# Design review: a nanobody against the asparagine-rich face of a Bacillota esterase

## The site and the starting binder

The most distinctive feature of this site is a single asparagine on a target loop, which the binder's longest loop grips mainly through backbone hydrogen bonds. The target is an esterase from Bacillota, possibly shown here as one domain of the full protein. The binder is a nanobody. All structures and outcomes below come from computation, and no experiment has yet checked any of them.

Target sequence: MSEIIWNFYSYSLGRETTLRIYPPDSIEESTPLDCLNDYEIIIALHGLGGSSRQISSYTNIEYLASKFKCRVILPEANRSFFLNAKENFKDYIIDEIPKKLTTYFNIKNPDVKKWNIIGISMGGFGALNLANQSNIFSKSCGISSALDYDLLKNGTYEENFILEKEKYIEWPWDINNKPLNWKINKNVEFCLLCGNQDPFLKSNKEFLDVLKNSETNYKYFFEKGDHSWIYWNKAIIRAFKFIRELDIENINID

Starting binder sequence: QVQLVESGGGLVRTGGSLRLSCAASGSISGIGFMKWYRQAPGLQREWIATIWSSGSTKYASSVEGRFTGSRENEETVYLYLNNLEPEDTAVYYCEVALLYTPDYYWGQGTQVTVSS

The predicted pose of the binder on its target:
Amino acid sequence: MSEIIWNFYSYSLGRETTLRIYPPDSIEESTPLDCLNDYEIIIALHGLGGSSRQISSYTNIEYLASKFKCRVILPEANRSFFLNAKENFKDYIIDEIPKKLTTYFNIKNPDVKKWNIIGISMGGFGALNLANQSNIFSKSCGISSALDYDLLKNGTYEENFILEKEKYIEWPWDINNKPLNWKINKNVEFCLLCGNQDPFLKSNKEFLDVLKNSETNYKYFFEKGDHSWIYWNKAIIRAFKFIRELDIENINID
Amino acid sequence: QVQLVESGGGLVRTGGSLRLSCAASGSISGIGFMKWYRQAPGLQREWIATIWSSGSTKYASSVEGRFTGSRENEETVYLYLNNLEPEDTAVYYCEVALLYTPDYYWGQGTQVTVSS
Repeated sequence: MSEIIWNFYSYSLGRETTLRIYPPDSIEESTPLDCLNDYEIIIALHGLGGSSRQISSYTNIEYLASKFKCRVILPEANRSFFLNAKENFKDYIIDEIPKKLTTYFNIKNPDVKKWNIIGISMGGFGALNLANQSNIFSKSCGISSALDYDLLKNGTYEENFILEKEKYIEWPWDINNKPLNWKINKNVEFCLLCGNQDPFLKSNKEFLDVLKNSETNYKYFFEKGDHSWIYWNKAIIRAFKFIRELDIENINID
Repeated sequence: QVQLVESGGGLVRTGGSLRLSCAASGSISGIGFMKWYRQAPGLQREWIATIWSSGSTKYASSVEGRFTGSRENEETVYLYLNNLEPEDTAVYYCEVALLYTPDYYWGQGTQVTVSS
């Protein structure tokens, strides 16, 4: 199994940043270099106050990349909700990163049906929203997606949401970013994963109704779980199964 | 800014063949895929084929085995219509999806008429 840490200057962000990358190397054998264009690509988005390292430390994402033969890309996005604000995180994720990946990994003819985006919490918001902002992704999966601005603003369970709002007053949210107002990209298949005890369950169910009334294909699985890494370790397996067109209700990986 | 021109439609007898062409032009920064749809009179527009930038293809079950899509270059695709039947009579539309924006564009359509 392998890990790539790529430090570079980002024109969208106007500063240096880091990508963490897990190639689809087998735990059994090395991946042939001549089939690198044959693998699914997954951009995986972290939660509020988190990082790419938090995903890699609290989940088996490196092993899942190998097992499901996916190239996993983990950007750093601070508290941006992946929106264009003081830094252009939307453009970074949907424009700059795809172009850098195709250039530096010698992907001559990118097959967008193999390009996918997933995310947890804030990253779930990002995965669902950004799939509507370009045609680079064929599948999008939100895990415990943070789709309720009022819940984030007022804090239900966690003083941390309130403190982060007050501490970082320049939230990138505005009325145009509300999920119920999104124009759904008919060319993307969506998946919603959320725990039944998650404060965001209601807003995820409301967004499910938006998907049901759209022309797109979708899947969902709401189950026992809360807003925690214990649940997310299970849900990330379901996200990989969704990407690989496997049964998302079966979390057996072997 | 992006213009699509379909061509190759016409009148053909049952069992005949046609080649449809779709060419994109204008300010194009990248094409993700090109799709073929058709619309028979009084019916909803039906997806029939997708041709990705990689050259990969996918077909609706109603046309699989009879219709073949191919890519000539980044901006031009073909749809080969074989073993045509009267039920294939429709206006055939091309759609192009740009890669780095949510934009997509439609052509004007080309009429295919299959006579008995």

Numbering runs sequentially along each chain, so it does not follow antibody schemes. The asparagine is target Asn135. Around it lie target Val112 and Ile136, which are nonpolar, target Asp111, and several lysines. In the starting design, binder CDR3 residues Leu98, Leu99, Thr101 and Asp103 all hydrogen-bond to Asn135 using their backbones. CDR1 faces target Val112 and Asn187, while CDR2 covers the stretch from Pro110 to Lys113.

## Around Val112 and Asn135

The first variant is G32A, in CDR1. Gly32 has no side chain and only grazes target Val112.

Think of G32A as a predicted upgrade to binding, and a clear one. Ala32 now rests against both Val112 and Asn135, probably because its small methyl group adds nonpolar contact. G32A joins the incumbent.

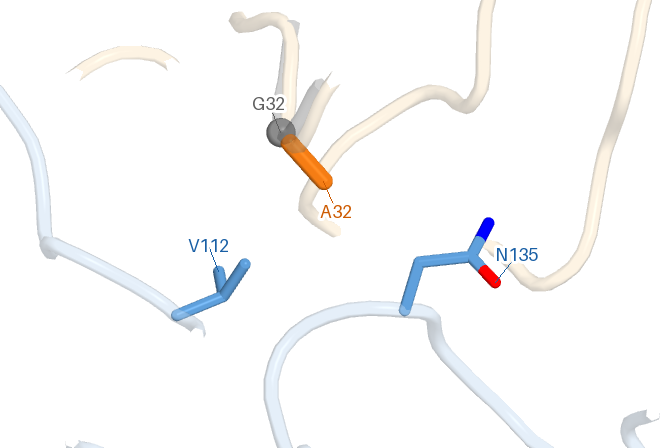
G32A in close-up, with the old residue gray, the new side chain orange and target residues Val112 and Asn135 blue. Here and below, any dashes link polar atoms that lie close in one sampled model; the description keeps to bonds found in a majority of the models.

The next variant is L99F, in CDR3. In the incumbent, Leu99 sits against target Pro110 and Ile136, and its backbone pairs with the backbones of Asn135 and Ile136.

Predicted outcome for L99F: a large loss of affinity. The model no longer finds a convincing placement for this residue on the target. The contacts do not show why, and the incumbent stays.

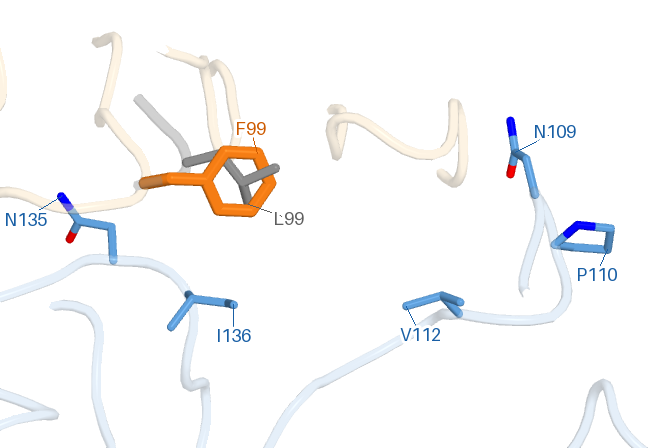
L99F in close-up, with target residues Asn109, Pro110, Val112, Asn135 and Ile136.

P102D changes a CDR3 proline that lies against target Gln133 and Ser134.

Here P102D lowers predicted binding by a wide margin, and Asp102 has no reliable modelled position at the interface. A likely reason is that a charged side chain replaces a nonpolar ring beside two neutral residues that offer it no opposite charge. The incumbent is unchanged.

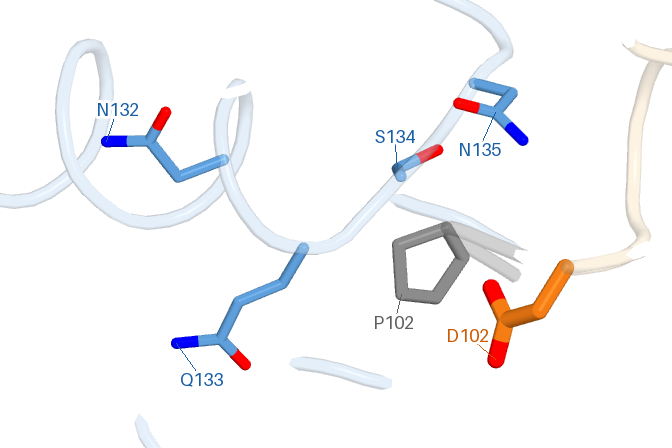
P102D in close-up, with target residues Asn132, Gln133, Ser134 and Asn135.

A32F returns to CDR1, where the incumbent's Ala32 touches target Val112 and Asn135.

In the computed ranking, A32F is predicted to weaken binding severely. The model cannot settle Phe32 against the target, which suggests that the space suited to a methyl group is too tight for an aromatic ring. Ala32 stays.

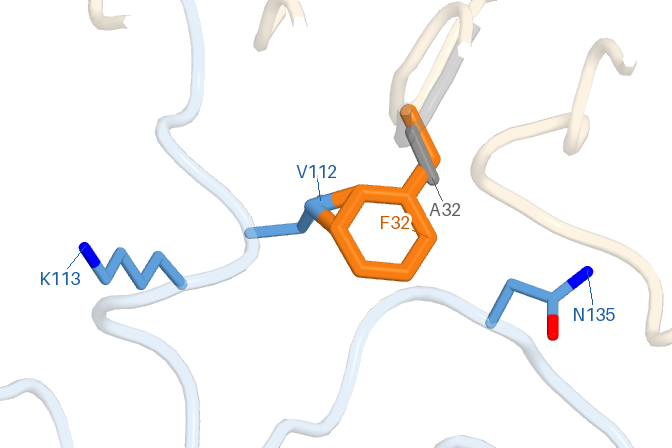
A32F in close-up, with target residues Val112, Lys113 and Asn135.

## Around Ile136 and Asn187

L99T revisits the CDR3 leucine that contacts target Pro110 and Ile136 and pairs through its backbone with Asn135 and Ile136.

Introducing L99T into the binder keeps its predicted affinity about where it was. Thr99 gives up Pro110 but keeps Ile136 and the backbone pairing. That shared backbone pairing may be what makes the exchange tolerable. The variant is not carried forward.

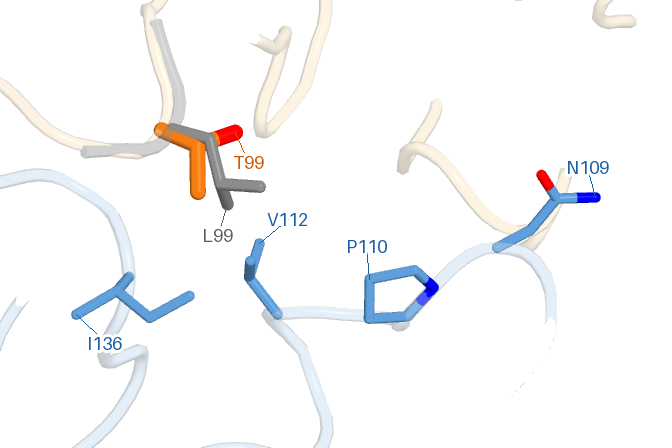
L99T in close-up, with target residues Asn109, Pro110, Val112 and Ile136.

K35N alters a CDR1 lysine that hydrogen-bonds to target Asn187.

K35N, applied to the incumbent, yields a binder predicted to be looser, though not drastically so. Asn35 has only marginal contact with Asn187, and binder Pro102 also loses its contact with Ser134. The shorter side chain probably falls short of the lysine's hydrogen bond. Lys35 stays.

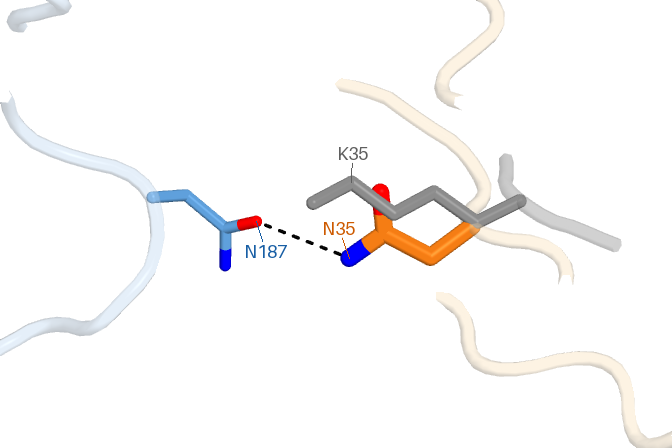
K35N in close-up, with target residue Asn187.

F33E replaces a CDR1 aromatic whose ring lies against target Asn187 in the incumbent.

Think of F33E as a steep predicted downgrade to binding. Glu33 gets no dependable placement in the model. The likely cost is the loss of a broad nonpolar surface in exchange for a negative charge with no listed partner. Phe33 stays.

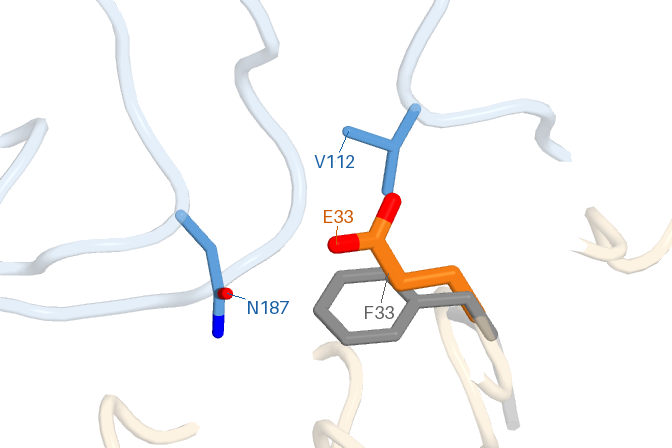
F33E in close-up, with target residues Val112 and Asn187.

L99Y puts a different aromatic at the CDR3 position that contacts Pro110 and Ile136.

Predicted outcome for L99Y: essentially no change in affinity. The side chain of Tyr99 hydrogen-bonds to the backbone of Pro110, and the residue also reaches Val112 and Ile136 while keeping its backbone pairing. Elsewhere, Ala32 loses Asn135, Pro102 loses Ser134, and Thr101 loses one of its backbone links to Asn135. These gains and losses may offset each other. Because tyrosine is tolerated here, bulk alone cannot explain the result for L99F. The incumbent keeps Leu99.

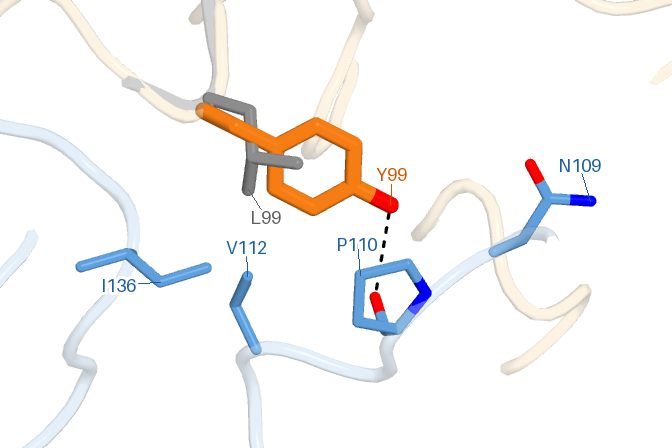
L99Y in close-up, with target residues Asn109, Pro110, Val112 and Ile136.

## The Asp111 and Lys186 edges

S54Y moves to CDR2, where Ser54 hydrogen-bonds to target Asp111 and lies against it.

Here S54Y raises predicted binding by a clear step. Tyr54 covers both Pro110 and Asp111, and its backbone hydrogen-bonds to Asp111. Binder Trp52, Ser53 and Ser56 gain contacts with Asp111 too, while Ser53, Ala97 and Leu99 each lose a contact elsewhere. The larger aromatic surface is the probable benefit. The incumbent now carries G32A and S54Y.

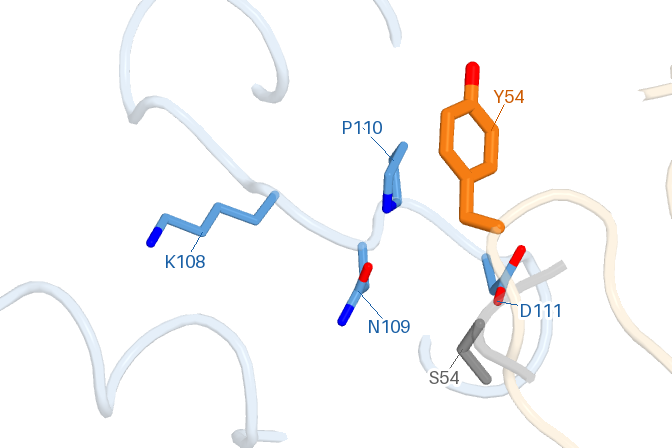
S54Y in close-up, with target residues Lys108, Asn109, Pro110 and Asp111.

A32L tests another side chain at the CDR1 alanine, which now contacts target Asn135.

In this modelling, A32L is predicted to weaken binding by a large amount. Leu32 has no trustworthy position against the target. As with Phe32, the likely problem is size. Ala32 stays.

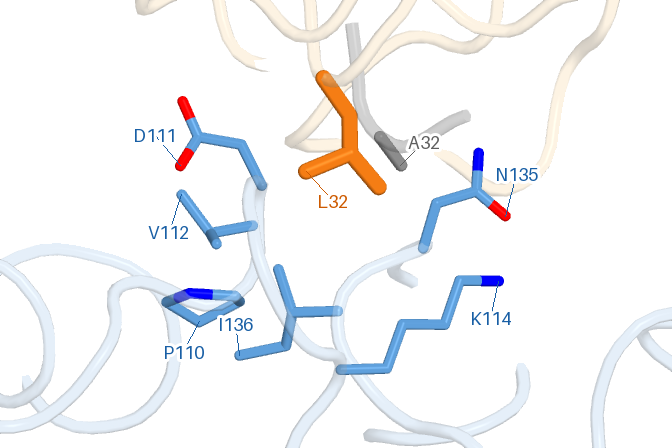
A32L in close-up, with target residues Pro110, Asp111, Val112, Lys114, Asn135 and Ile136.

E95D shortens a CDR3 acid that forms a salt bridge with target Lys186.

Introducing E95D into the binder leaves its predicted affinity about the same. Asp95 keeps the salt bridge, which probably explains the tolerance. Ser56 gains a hydrogen bond to Asn109 and Ala97 gains contact with Asn135, without a visible benefit in the ranking. Glu95 stays in the incumbent.

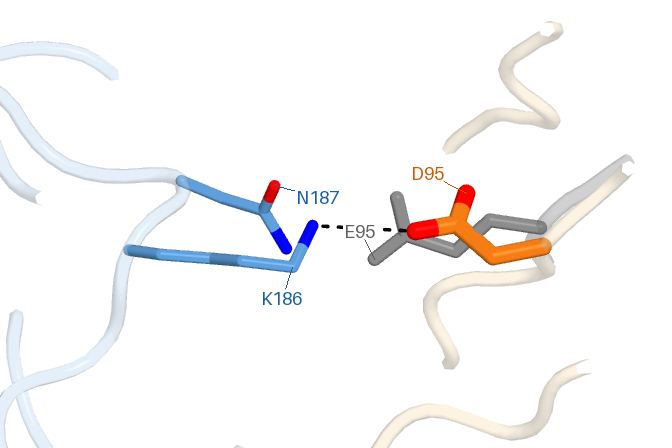
E95D in close-up, with target residues Lys186 and Asn187.

W52R changes the CDR2 tryptophan that spans target Asp111 and Lys113.

W52R, applied to the incumbent, yields a binder predicted to be far looser. The model offers no credible placement for Arg52. Arginine gives up the wide aromatic surface and brings a positive charge towards Lys113, a likely source of repulsion. Trp52 stays.

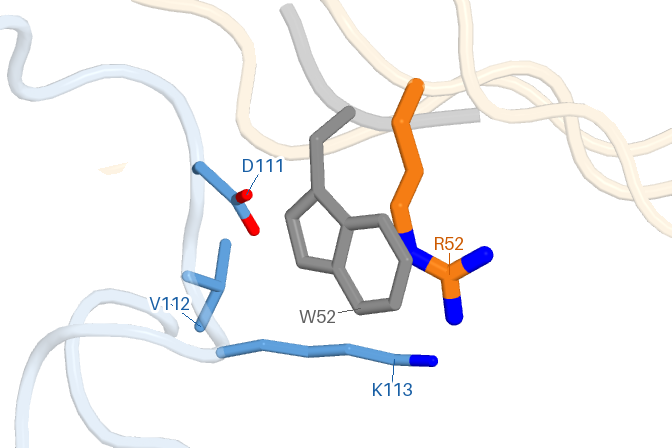
W52R in close-up, with target residues Asp111, Val112 and Lys113.

Y104E replaces a CDR3 tyrosine that lies against target Lys186.

Think of Y104E as a clear predicted upgrade to binding. Glu104 itself makes only faint contact with Lys183 and Lys186, and no salt bridge is modelled. Its negative charge may still suit this positively charged edge. Elsewhere, Phe33 and Ala97 gain contact with Asn135, and Tyr100 gains Ile94. The incumbent now carries G32A, S54Y and Y104E.

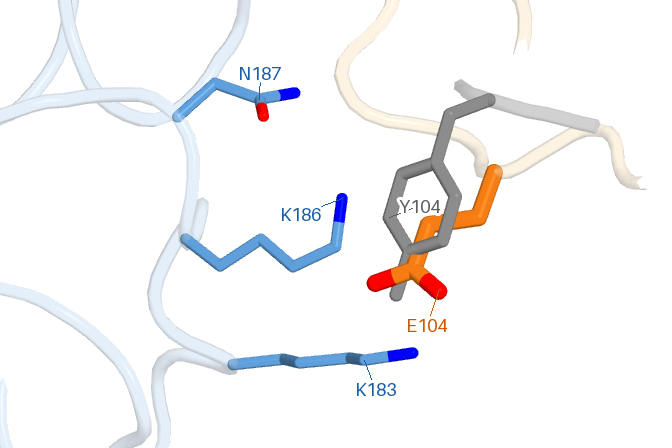
Y104E in close-up, with target residues Lys183, Lys186 and Asn187.

## Back to Asn187 and Asn135

F33S tests a small polar residue at the CDR1 phenylalanine, which now touches target Val112, Asn135 and Asn187.

Predicted outcome for F33S: a large loss of affinity. Ser33 holds no lasting contact with the target. Serine is probably too small and too polar to replace the aromatic surface. Phe33 stays.

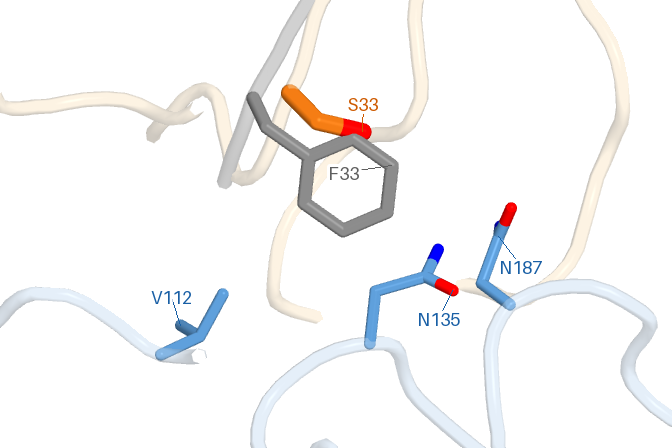
F33S in close-up, with target residues Val112, Asn135 and Asn187.

T101A trims a CDR3 threonine whose backbone hydrogen-bonds to target Asn135.

Here T101A lowers predicted binding, by a moderate step. Ala101 keeps the same backbone hydrogen bond, so the listed contacts do not explain the drop. Thr101 stays.

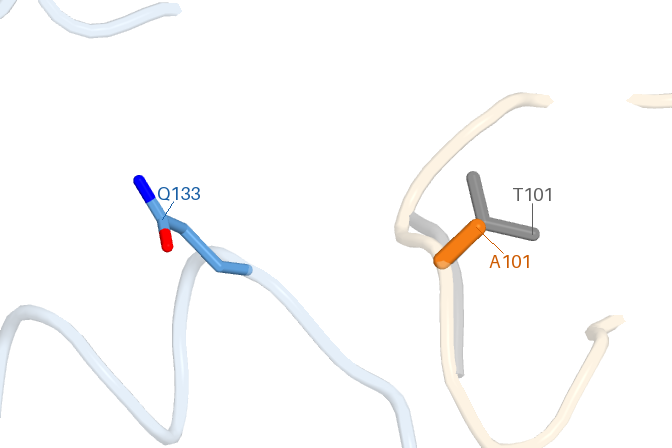
T101A in close-up, with target residue Gln133.

## The resulting design and what the site wants

The overall best is the incumbent carrying G32A, S54Y and Y104E, predicted to bind far better than the starting design.

Final binder sequence: QVQLVESGGGLVRTGGSLRLSCAASGSISGIAFMKWYRQAPGLQREWIATIWSYGSTKYASSVEGRFTGSRENEETVYLYLNNLEPEDTAVYYCEVALLYTPDEYWGQGTQVTVSS

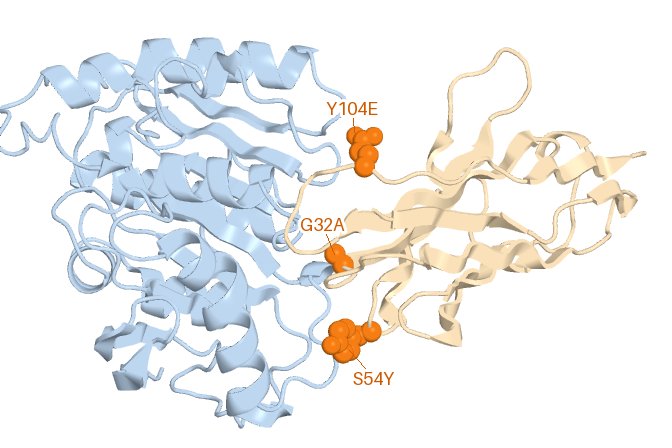
The whole final complex, with the target pale blue, the binder pale orange and the side chains that differ from the start shown as orange spheres.

The predictions favor a binder that keeps its CDR3 backbone along target Asn135 and places an aromatic on each side of it. In CDR1, position 33 wants phenylalanine; both a charged and a small polar replacement fare badly. Position 32 wants alanine: it outranks glycine, while phenylalanine and leucine appear too large. Lysine at 35 is preferred to asparagine for reaching Asn187.

In CDR2, tryptophan at 52 and tyrosine at 54 cover the patch from Pro110 to Lys113. Arginine is a poor choice at 52.

In CDR3, position 95 wants an acid for Lys186, and either length serves. Glutamate at 104 is favored over tyrosine, though its faint contacts leave the reason uncertain. Position 99 accepts leucine, threonine or tyrosine but not phenylalanine, for reasons the models leave open. Proline at 102 is much preferred to aspartate, and threonine at 101 is worth keeping even though its advantage is unexplained.

The main things to avoid are bulk at 32, loss of the aromatic at 33 or 52, and charge placed where the target offers no partner.